# Side-chain recognition between a minibinder and GABA permease

The target is GABA permease from Actinomycetes, possibly a single domain of it.

Target sequence: MTRYLVVAHETVTNPELLKQVRAVREQDREAEFVLLVPATPVRHLLFRRGDERDADVAAHKLADRARTLFAKRGVPLSDVRVGAPDPIEAIDGEVERNPGYAGFIISTLPEEKSRWLRMDLPRAVGAKYGLPVHHVVATQDYTLGDLP

Starting minibinder: NPPSGPGHYQFDRNDPEMQRVRALYDEARALIRNGDDPSALIRRLERVLRRTPNPNAQFLINFALRLLRRYERRQRRRASGDDDDDDD

This is the structural model for those sequences.
Amino acid sequence: MTRYLVVAHETVTNPELLKQVRAVREQDREAEFVLLVPATPVRHLLFRRGDERDADVAAHKLADRARTLFAKRGVPLSDVRVGAPDPIEAIDGEVERNPGYAGFIISTLPEEKSRWLRMDLPRAVGAKYGLPVHHVVATQDYTLGDLP
Amino acid sequence: NPPSGPGHYQFDRNDPEMQRVRALYDEARALIRNGDDPSALIRRLERVLRRTPNPNAQFLINFALRLLRRYERRQRRRASGDDDDDDD
Repeated sequence: MTRYLVVAHETVTNPELLKQVRAVREQDREAEFVLLVPATPVRHLLFRRGDERDADVAAHKLADRARTLFAKRGVPLSDVRVGAPDPIEAIDGEVERNPGYAGFIISTLPEEKSRWLRMDLPRAVGAKYGLPVHHVVATQDYTLGDLP
Repeated sequence: NPPSGPGHYQFDRNDPEMQRVRALYDEARALIRNGDDPSALIRRLERVLRRTPNPNAQFLINFALRLLRRYERRQRRRASGDDDDDDD
């Protein structure tokens, strides 16, 4: 019934994200979680001149890995989507198409590594929607090959 | 000790000042989506910012201005024909 939008990219498999999702579900047993993976270009992966196509492929791989991981950990995602490369556009588009989210869970790398955090994405989303935002900072990098 | 970075953001959903500023943010987003000229909206947001005491409203206005100014720079680069992807 109550839907939360989980927003993550390369940190989507980070244990701290799953922990936060569980914490929200502990507080709201009817909570459903939709994952949004913006197709944000990953710094040196796009260096190989494949460009936005490579970013889209990477986002879909992350989304697939996350669906499997969350299901294995007993917190299945009710949907998983890949969004626009700009995270603000991805979030705004998702909320426009599917209104009624109760809040957000946004996962980033630490500030020195995270463009999302340096642009203050979690605060911007909270201010824009007037909804709770849980901000999770990843304690390590996860890539497509690093899933447990 | 908690991890670095903020852990949770909550805003008053029903604050009328925030609601008005959210509408301005939505105008900015629609303007960019439609490819319109941002100059008038930028000037309006700058004026509203000067008259807005709420720090959360100020933050969202500044965020909208940042989006519009980035968009404006992209439009100027495309008009000049010196078009590399947005690196600003």

Every structure and every effect on binding described here comes from computation, not from experiment.

## 1. Arg13Ile and Leu60Tyr

The starting design is the first parent, the best design so far. Its loop residue Arg13 lies against target Gly130 and Leu131, while Leu60, on binder helix 3, meets target Ala127 and Lys128.

Binding-wise, the variant is predicted to be severely impaired. No reliable bound arrangement emerges. Tyrosine may be too large for a position so close to the target helix, although the loss of Arg13 could also contribute.

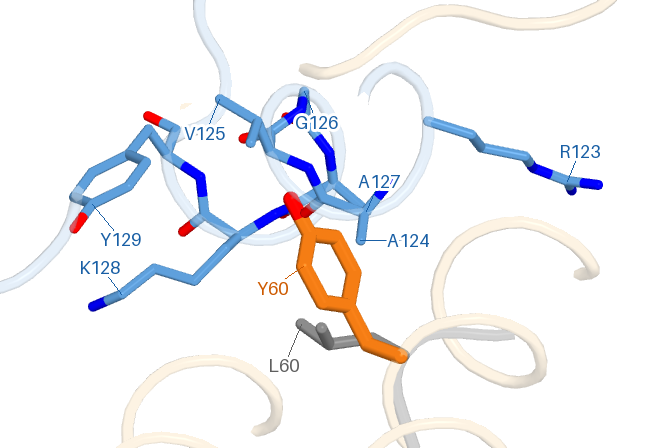
Leu60Tyr, laid onto the parent's pose beside target Arg123 to Tyr129, with the old side chain gray, the new one orange and target residues blue. The close-ups each come from a single predicted structure, whose polar contacts are dashed; the text goes by what most predictions agree on, which may be fewer bonds.

## 2. Arg22Asn and Arg33His

Both edits fall on binder helix 1. Arg22 hydrogen-bonds to the backbone of target Ala127 and Lys128 and rests against that lysine; Arg33 only grazes target Glu96.

Relative to the parent, the pair is likely detrimental to predicted binding, and the binder's placement becomes uncertain. Asparagine can donate hydrogen bonds, but is probably too short to reach the same backbone atoms.

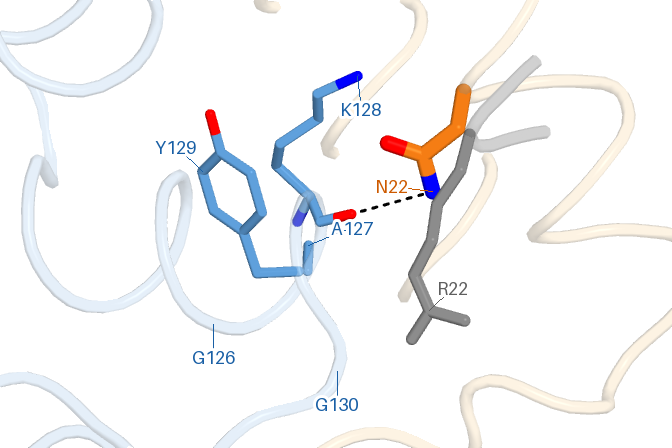
Arg22Asn beside target Gly126 to Gly130.

## 3. His8Ile and Pro53Arg

His8, in a binder loop, lies against His134 on a target strand. Pro53, in another binder loop, has no lasting contact with the target.

Modelled binding under these edits is improved, and the variant becomes the parent. Ile8 keeps the His134 contact, and Arg53 finds no steady partner, so the contacts do not explain the gain. One possibility is that β-branched isoleucine favors the extended backbone that pairs with the target strand.

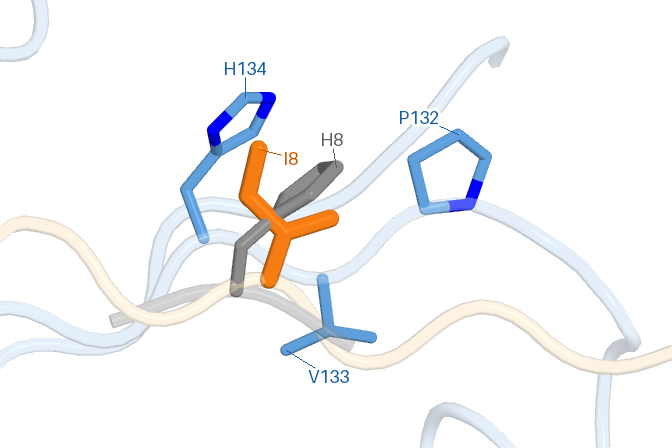
His8Ile beside target Pro132, Val133 and His134.

## 4. Arg22Phe, Phe59Tyr and Arg70Asn

Binder Arg22 bonds to the target backbone at Ala127 and Lys128. On helix 3, Phe59 covers target Asp120, Arg123 and Ala124, and Arg70 sits near the like charge of target Arg115.

In predicted binding, this variant is greatly impaired, and it yields no dependable complex. Phenylalanine cannot supply the hydrogen bonds of Arg22, a loss that may outweigh any relief of repulsion at position 70.

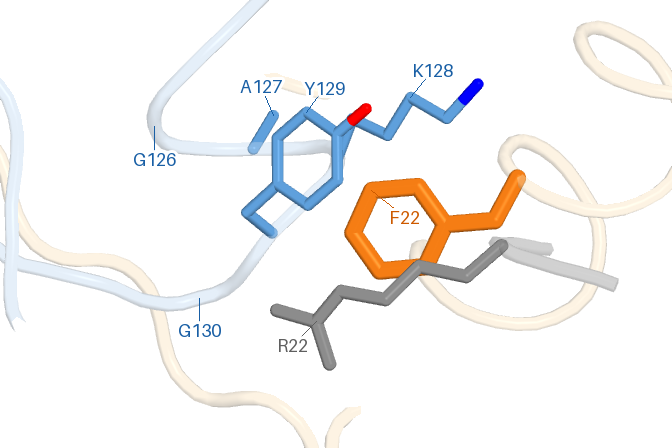
Arg22Phe near target Gly126 to Gly130.

## 5. Arg13Ser, Arg22Thr and Arg29Lys

Three binder arginines change together. Arg13 touches target Gly130, Arg22 holds the backbone of target Ala127 and Lys128, and Arg29, on helix 1, leans on target Ile88 while forming a salt bridge with Asp92.

The combination is expected to be highly detrimental to binding, with no trustworthy placement of the binder. Lysine conserves charge, but serine and threonine give up both charge and reach, making them the more obvious suspects.

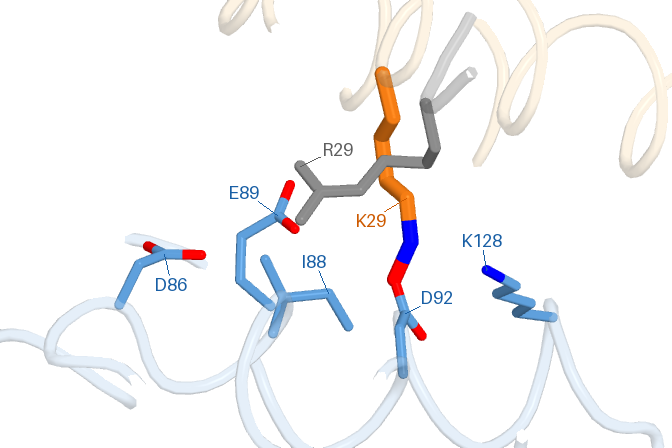
Arg29Lys among target Asp86, Ile88, Glu89, Asp92 and Lys128.

## 6. Arg29Lys and Pro55Leu

Binder Arg29, the partner of target Ile88 and Asp92, now changes alongside Pro55, which brushes target Arg123 from helix 3.

Computed binding under these edits is impaired. Lys29 keeps the Asp92 salt bridge but leaves Ile88 and approaches the positive charge of target Lys128. Leu55 makes no steady contact, and binder Phe59 loses target Asp120, though Phe11 and Leu60 gain some packing. Charge alone may not replace arginine's shape, but removing the proline could also be responsible.

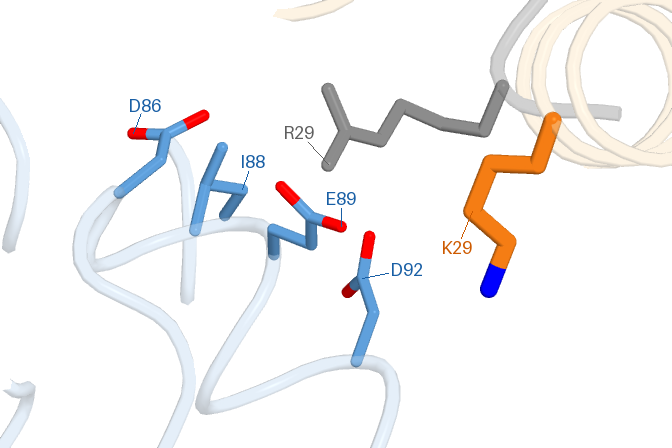
Arg29Lys with target Asp86, Ile88, Glu89 and Asp92.

## 7. Phe59Arg and Glu72Gln

The ring of binder Phe59 lies over a largely polar patch, target Asp120, Arg123 and Ala124. Glu72, farther along helix 3, has no regular target partner.

Binding-wise, the variant is predicted to be improved, and it becomes the parent. Arg59 forms a salt bridge with Asp120, although it also lies against the like-charged Arg123. Binder Phe11 gains target Arg123 and Gly130, Arg13 bonds to the backbone of target Tyr129, and Leu60 loses target Ala127. The benefit could come from the charge pair, from removing a rigid ring, or from these wider adjustments.

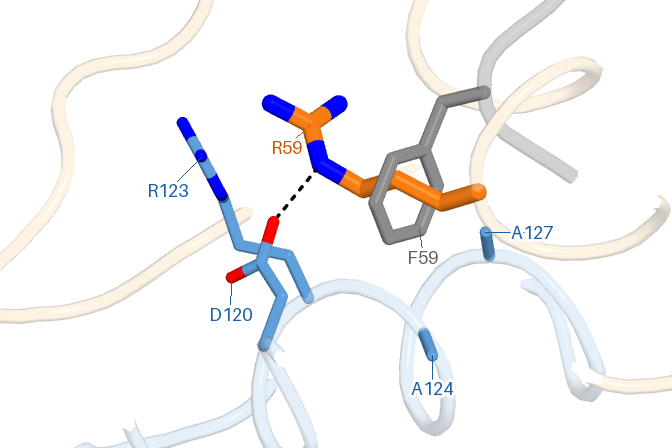
Phe59Arg over target Asp120, Arg123, Ala124 and Ala127.

## 8. Tyr9Phe, Phe11Tyr and Met18Ala

In the binder loop, Tyr9 pairs its backbone with target Val133 and also touches Pro122, Arg123 and His135. Phe11 covers target Arg123, Gly126, Ala127 and Gly130, while Met18 reaches Ala127 from helix 1.

Relative to the parent, these edits are likely very detrimental to modelled binding. No well-defined complex results. Target glycines and alanine offer a shallow surface suited to close nonpolar packing, which an added hydroxyl or a shortened methionine could spoil.

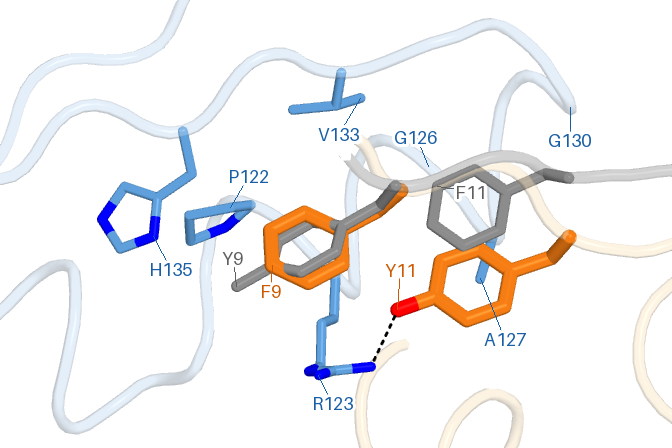
Tyr9Phe and Phe11Tyr with target Pro122, Arg123, Gly126, Ala127, Gly130, Val133 and His135.

## 9. Pro2Glu and Gly5Leu

Near the binder's amino terminus, Pro2 skims target Arg123, and the backbone of Gly5 hydrogen-bonds to target His135.

Predicted binding under this pair is impaired. Glu2 finds no steady partner despite the nearby arginine, and Leu5 makes only a glancing contact with His135. Glycine's flexibility may be what allows the parent's hydrogen bond.

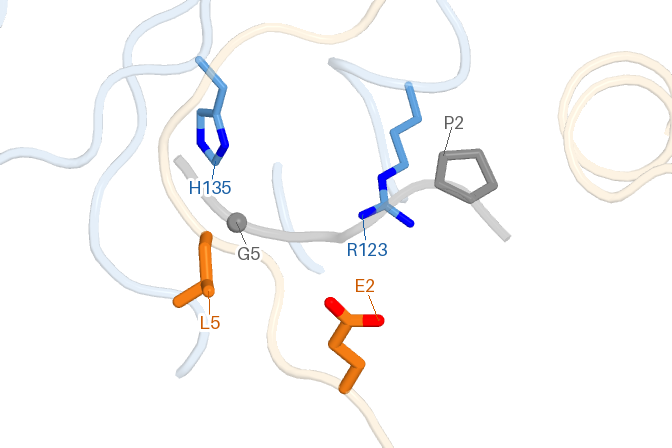
Gly5Leu and Pro2Glu with target Arg123 and His135.

## 10. Arg22Lys and Leu67Gln

Binder Arg22 donates hydrogen bonds to the backbone of target Ala127 and Lys128. Leu67, on helix 3, rests against target Glu89.

In computed binding, the variant is severely impaired, and its position on the target is unresolved. Lysine keeps the charge but lacks the flat guanidinium group that can span neighboring carbonyls. That geometry may matter, although making position 67 polar is another possible cost.

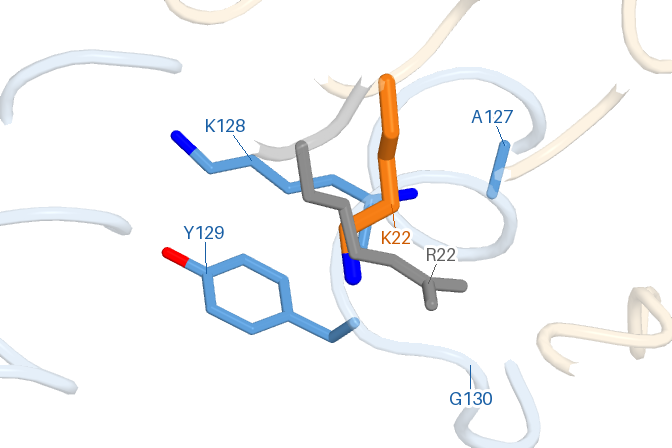
Arg22Lys beside target Ala127 to Gly130.

## 11. Gly7Asn and Leu60Tyr

Gly7, in the binder loop, shares a backbone hydrogen bond with target His135. Binder Leu60 touches target Lys128.

The two edits are expected to be strongly detrimental to binding, and the binder cannot be placed with confidence. A second setback involving Tyr60 supports the idea of crowding against the target helix, though asparagine could separately disturb the backbone pairing.

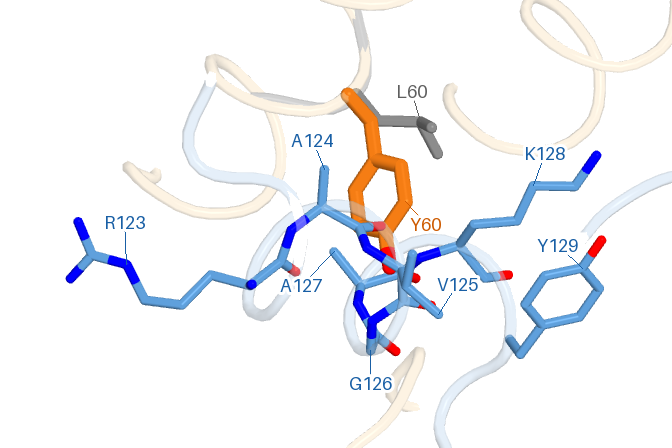
Leu60Tyr, laid onto the parent's pose, with target Arg123 to Tyr129.

## 12. Arg22Gln, Tyr25Phe and Phe63Tyr

Binder Arg22 and Tyr25 both rest on target Lys128, the first bonding to the target backbone and the second to Asp92. Phe63, on helix 3, occupies a hydrophobic patch of target Ile88, Met119, Leu121 and Ala124.

Modelled binding under these edits is greatly impaired, with no convincing bound structure. Each has a plausible cost: glutamine shortens a hydrogen-bond donor, Phe25 lacks the hydroxyl for Asp92, and Tyr63 brings a hydroxyl to nonpolar surroundings.

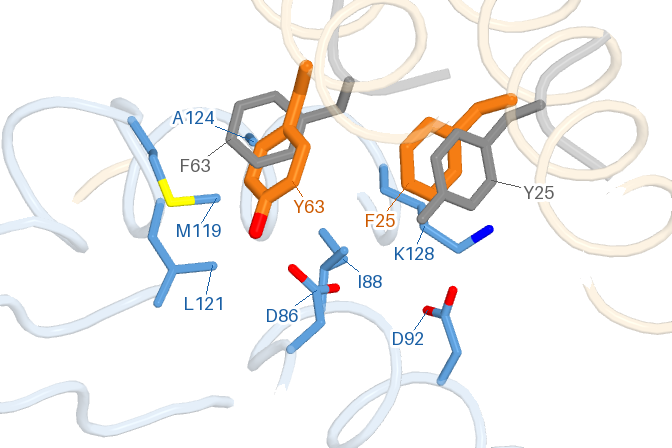
Phe63Tyr and Tyr25Phe with target Asp86, Ile88, Asp92, Met119, Leu121, Ala124 and Lys128.

## 13. Gly7Ser, Gln10Met and Asp26Leu

In the binder loop, Gly7 pairs with the backbone of target His135, and Gln10 lies on target Pro132. Asp26, on helix 1, forms a salt bridge with target Lys128.

Binding-wise, this variant is predicted to be heavily impaired, and no reliable interface is found. Leucine cannot balance the charge of Lys128, a likely penalty. Position 7 may also tolerate side chains poorly.

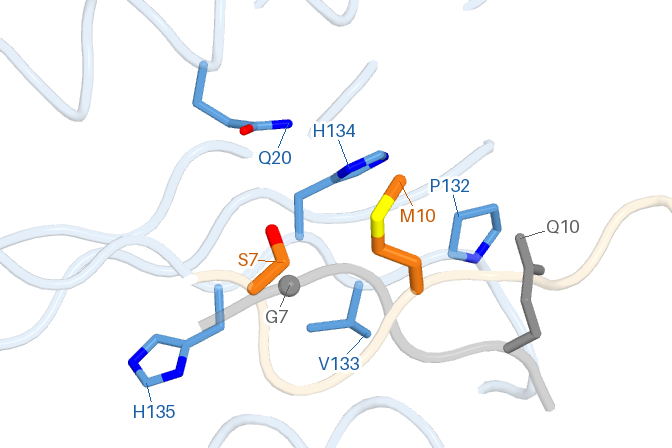
Gly7Ser and Gln10Met with target Gln20 and Pro132 to His135.

## 14. Pro3Glu, Leu60Tyr and Asp82Thr

The backbone of binder loop residue Pro3 hydrogen-bonds to target Arg123. On helix 3, Leu60 meets target Lys128, while Asp82 has no persistent contact.

Relative to the parent, the set is likely very detrimental to predicted binding, leaving the complex ill-defined. Leu60Tyr has now accompanied the same result with three different sets of edits, making its bulk the simplest common explanation.

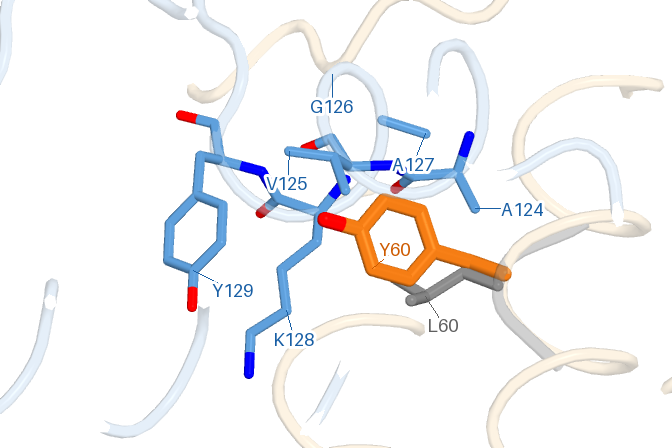
Leu60Tyr, laid onto the parent's pose, with target Ala124 to Tyr129.

## 15. Arg22His, Phe63Trp and Leu67His

Binder Arg22 engages target Ala127 and Lys128, Phe63 sits in the hydrophobic patch around target Ile88, and Leu67 touches target Glu89.

Computed binding under these edits is severely impaired, and no credible arrangement appears. Histidine lacks arginine's reach and is mostly uncharged at neutral pH, while tryptophan may overfill the patch. The individual effects cannot be separated.

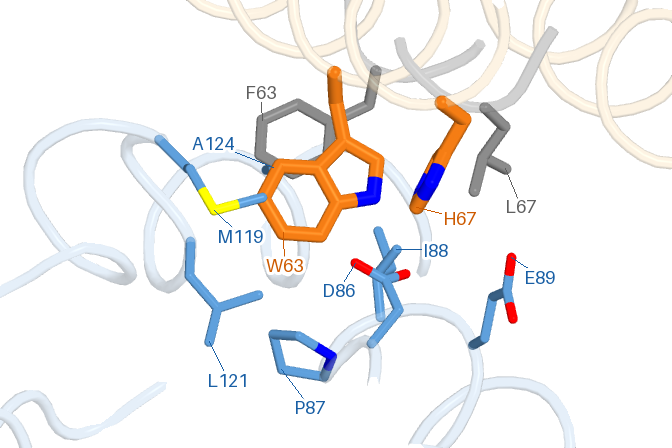
Phe63Trp and Leu67His with target Asp86 to Glu89, Met119, Leu121 and Ala124.

## 16. Arg59Met and Arg70Ala

In the parent, both of these helix 3 arginines form salt bridges, Arg59 with target Asp120 and Arg70 with target Asp86.

In predicted binding, the variant is greatly impaired. Met59 lies across target Asp120, Arg123 and Ala124, whereas Ala70 makes no steady contact. Binder Arg29 also loses a salt bridge with target Glu96, and Phe63 loses target Leu121. Weaker pairing with the acidic surface around Asp86 and Glu96 is a plausible cause; the share due to Met59 is unclear.

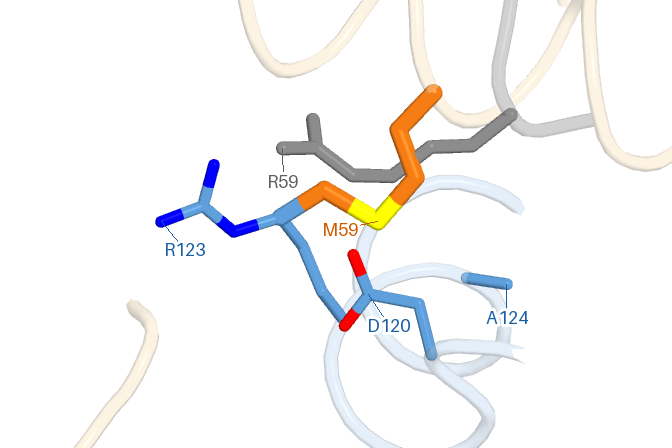
Arg59Met over target Asp120, Arg123 and Ala124.

## 17. Arg59Ala, Phe63Leu and Asp84Gln

Binder Arg59 pairs with target Asp120 while lying close to the positive Arg123. Phe63 contacts target Ile88, Met119, Leu121 and Ala124, and Asp84, in the binder's tail, just reaches target Arg49.

The edits are expected to be highly beneficial for binding, and the variant becomes the parent. Ala59 fits against Asp120, Arg123 and Ala124, Leu63 keeps Ile88 and Ala124, and Gln84 has no steady partner. Binder Pro55 now rests on target Arg123, Asn56 trades target Ala127 for a hydrogen bond to Arg123, and Leu60 regains Ala127. Binder Gly5 loses its hydrogen bond and Gln10 its packing.

Smaller side chains may let helix 3 settle more snugly, while removing repulsion from Arg123. The Asp120 salt bridge appears dispensable in this setting, though no single edit can claim the gain.

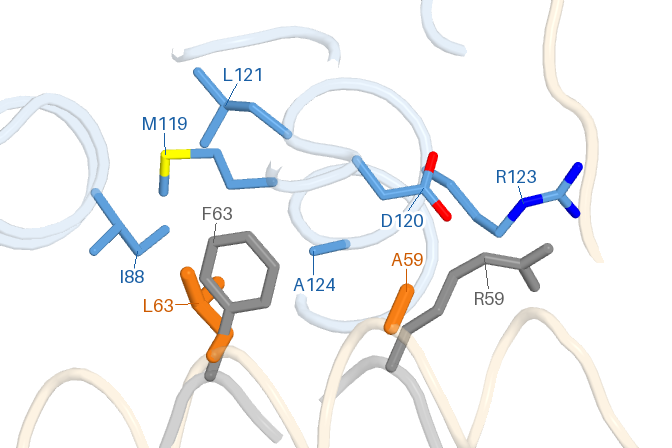
Phe63Leu and Arg59Ala with target Ile88, Met119 to Leu121, Arg123 and Ala124.

## 18. Arg22Ala and Leu63Phe

Binder Arg22 still bonds to the backbone of target Ala127 and Lys128, and Leu63 touches target Ile88 and Ala124.

Modelled binding under this pair is sharply impaired. Ala22 has no lasting contact, while Phe63 recovers target Met119 and Leu121 and binder Gln10 returns to target Pro132. The extra packing apparently cannot offset the missing hydrogen bonds, and the larger ring may itself be a cost.

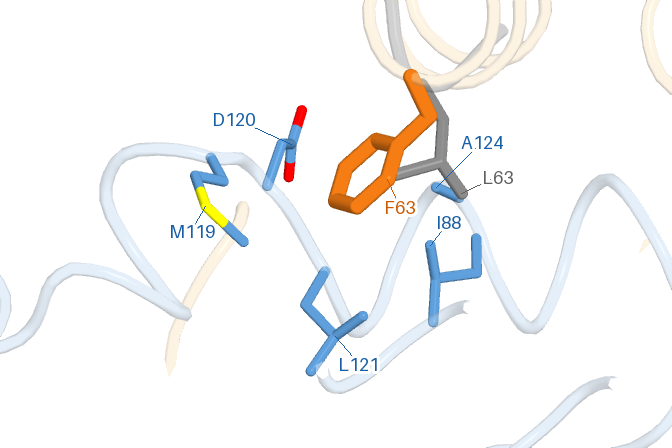
Leu63Phe with target Ile88, Met119 to Leu121 and Ala124.

## 19. Arg22Thr and Asn56Trp

Both binder residues make hydrogen bonds, Arg22 to the backbone of target Ala127 and Lys128, and Asn56, on helix 3, to target Arg123.

Binding-wise, the variant is predicted to be severely impaired. Thr22 only grazes its former partners. Trp56 spreads over target Arg123, Gly126 and Ala127 without the hydrogen bond, and binder Tyr9 loses its packing against target Val133, although Gly5 and Gln10 regain contacts. Added surface seems a poor substitute for well-placed polar bonds here.

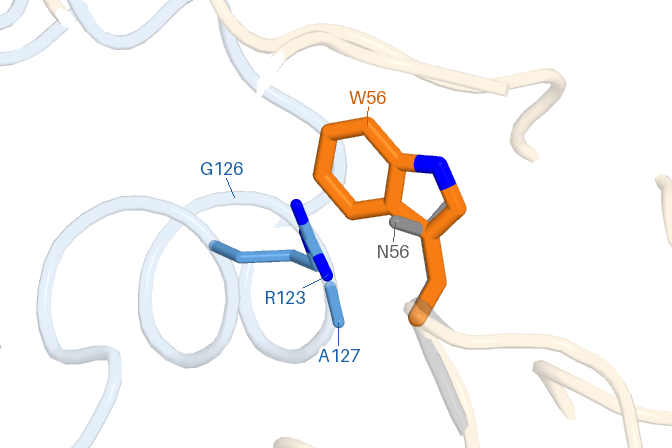
Asn56Trp with target Arg123, Gly126 and Ala127.

## What the target asks of a binder

Variant 17 is the best overall, with a confidently modelled interface and far better predicted binding than the start. It carries His8Ile, Pro53Arg, Phe59Ala, Phe63Leu, Glu72Gln and Asp84Gln.

Final sequence: NPPSGPGIYQFDRNDPEMQRVRALYDEARALIRNGDDPSALIRRLERVLRRTRNPNAQALINLALRLLRRYQRRQRRRASGDDQDDDD

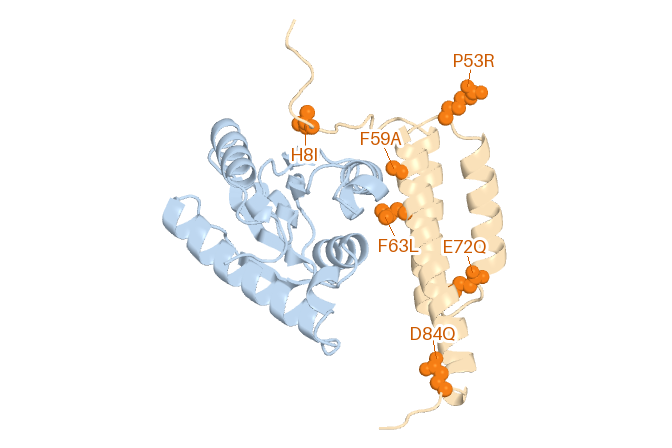
The final complex, with the target pale blue, the binder pale orange and side chains that differ from the start as orange spheres.

In the binder loop, the predictions favor backbone pairing from Gly7 and Tyr9 to target His135 and Val133, with isoleucine between them against His134. Nonpolar Phe11, helped by Met18, covers the shallow surface around target Ala127.

On helix 1, they favor arginine at 22 for the backbone of target Ala127 and Lys128, an acid at 26 for Lys128, tyrosine at 25 for target Asp92, and arginine at 29 for Asp92 and Glu96. Every variant replacing Arg22 fares worse, although each also carries other edits.

On helix 3, they favor compact nonpolar side chains, Ala59, Leu60 and Leu63, against the target helices, with Leu67 on target Ile88. Pro55 and Asn56 engage target Arg123 at one end, and Arg66 and Arg70 meet the acidic patch of target Asp86 and Glu89 at the other.

The predictions argue against large rings at 56, 60 and 63, side chains in place of the loop glycines, and stripping the charged partners from target Asp86 and Lys128. Because the edits always come in groups, these preferences are inferences, firmest for keeping Arg22 and avoiding Tyr60.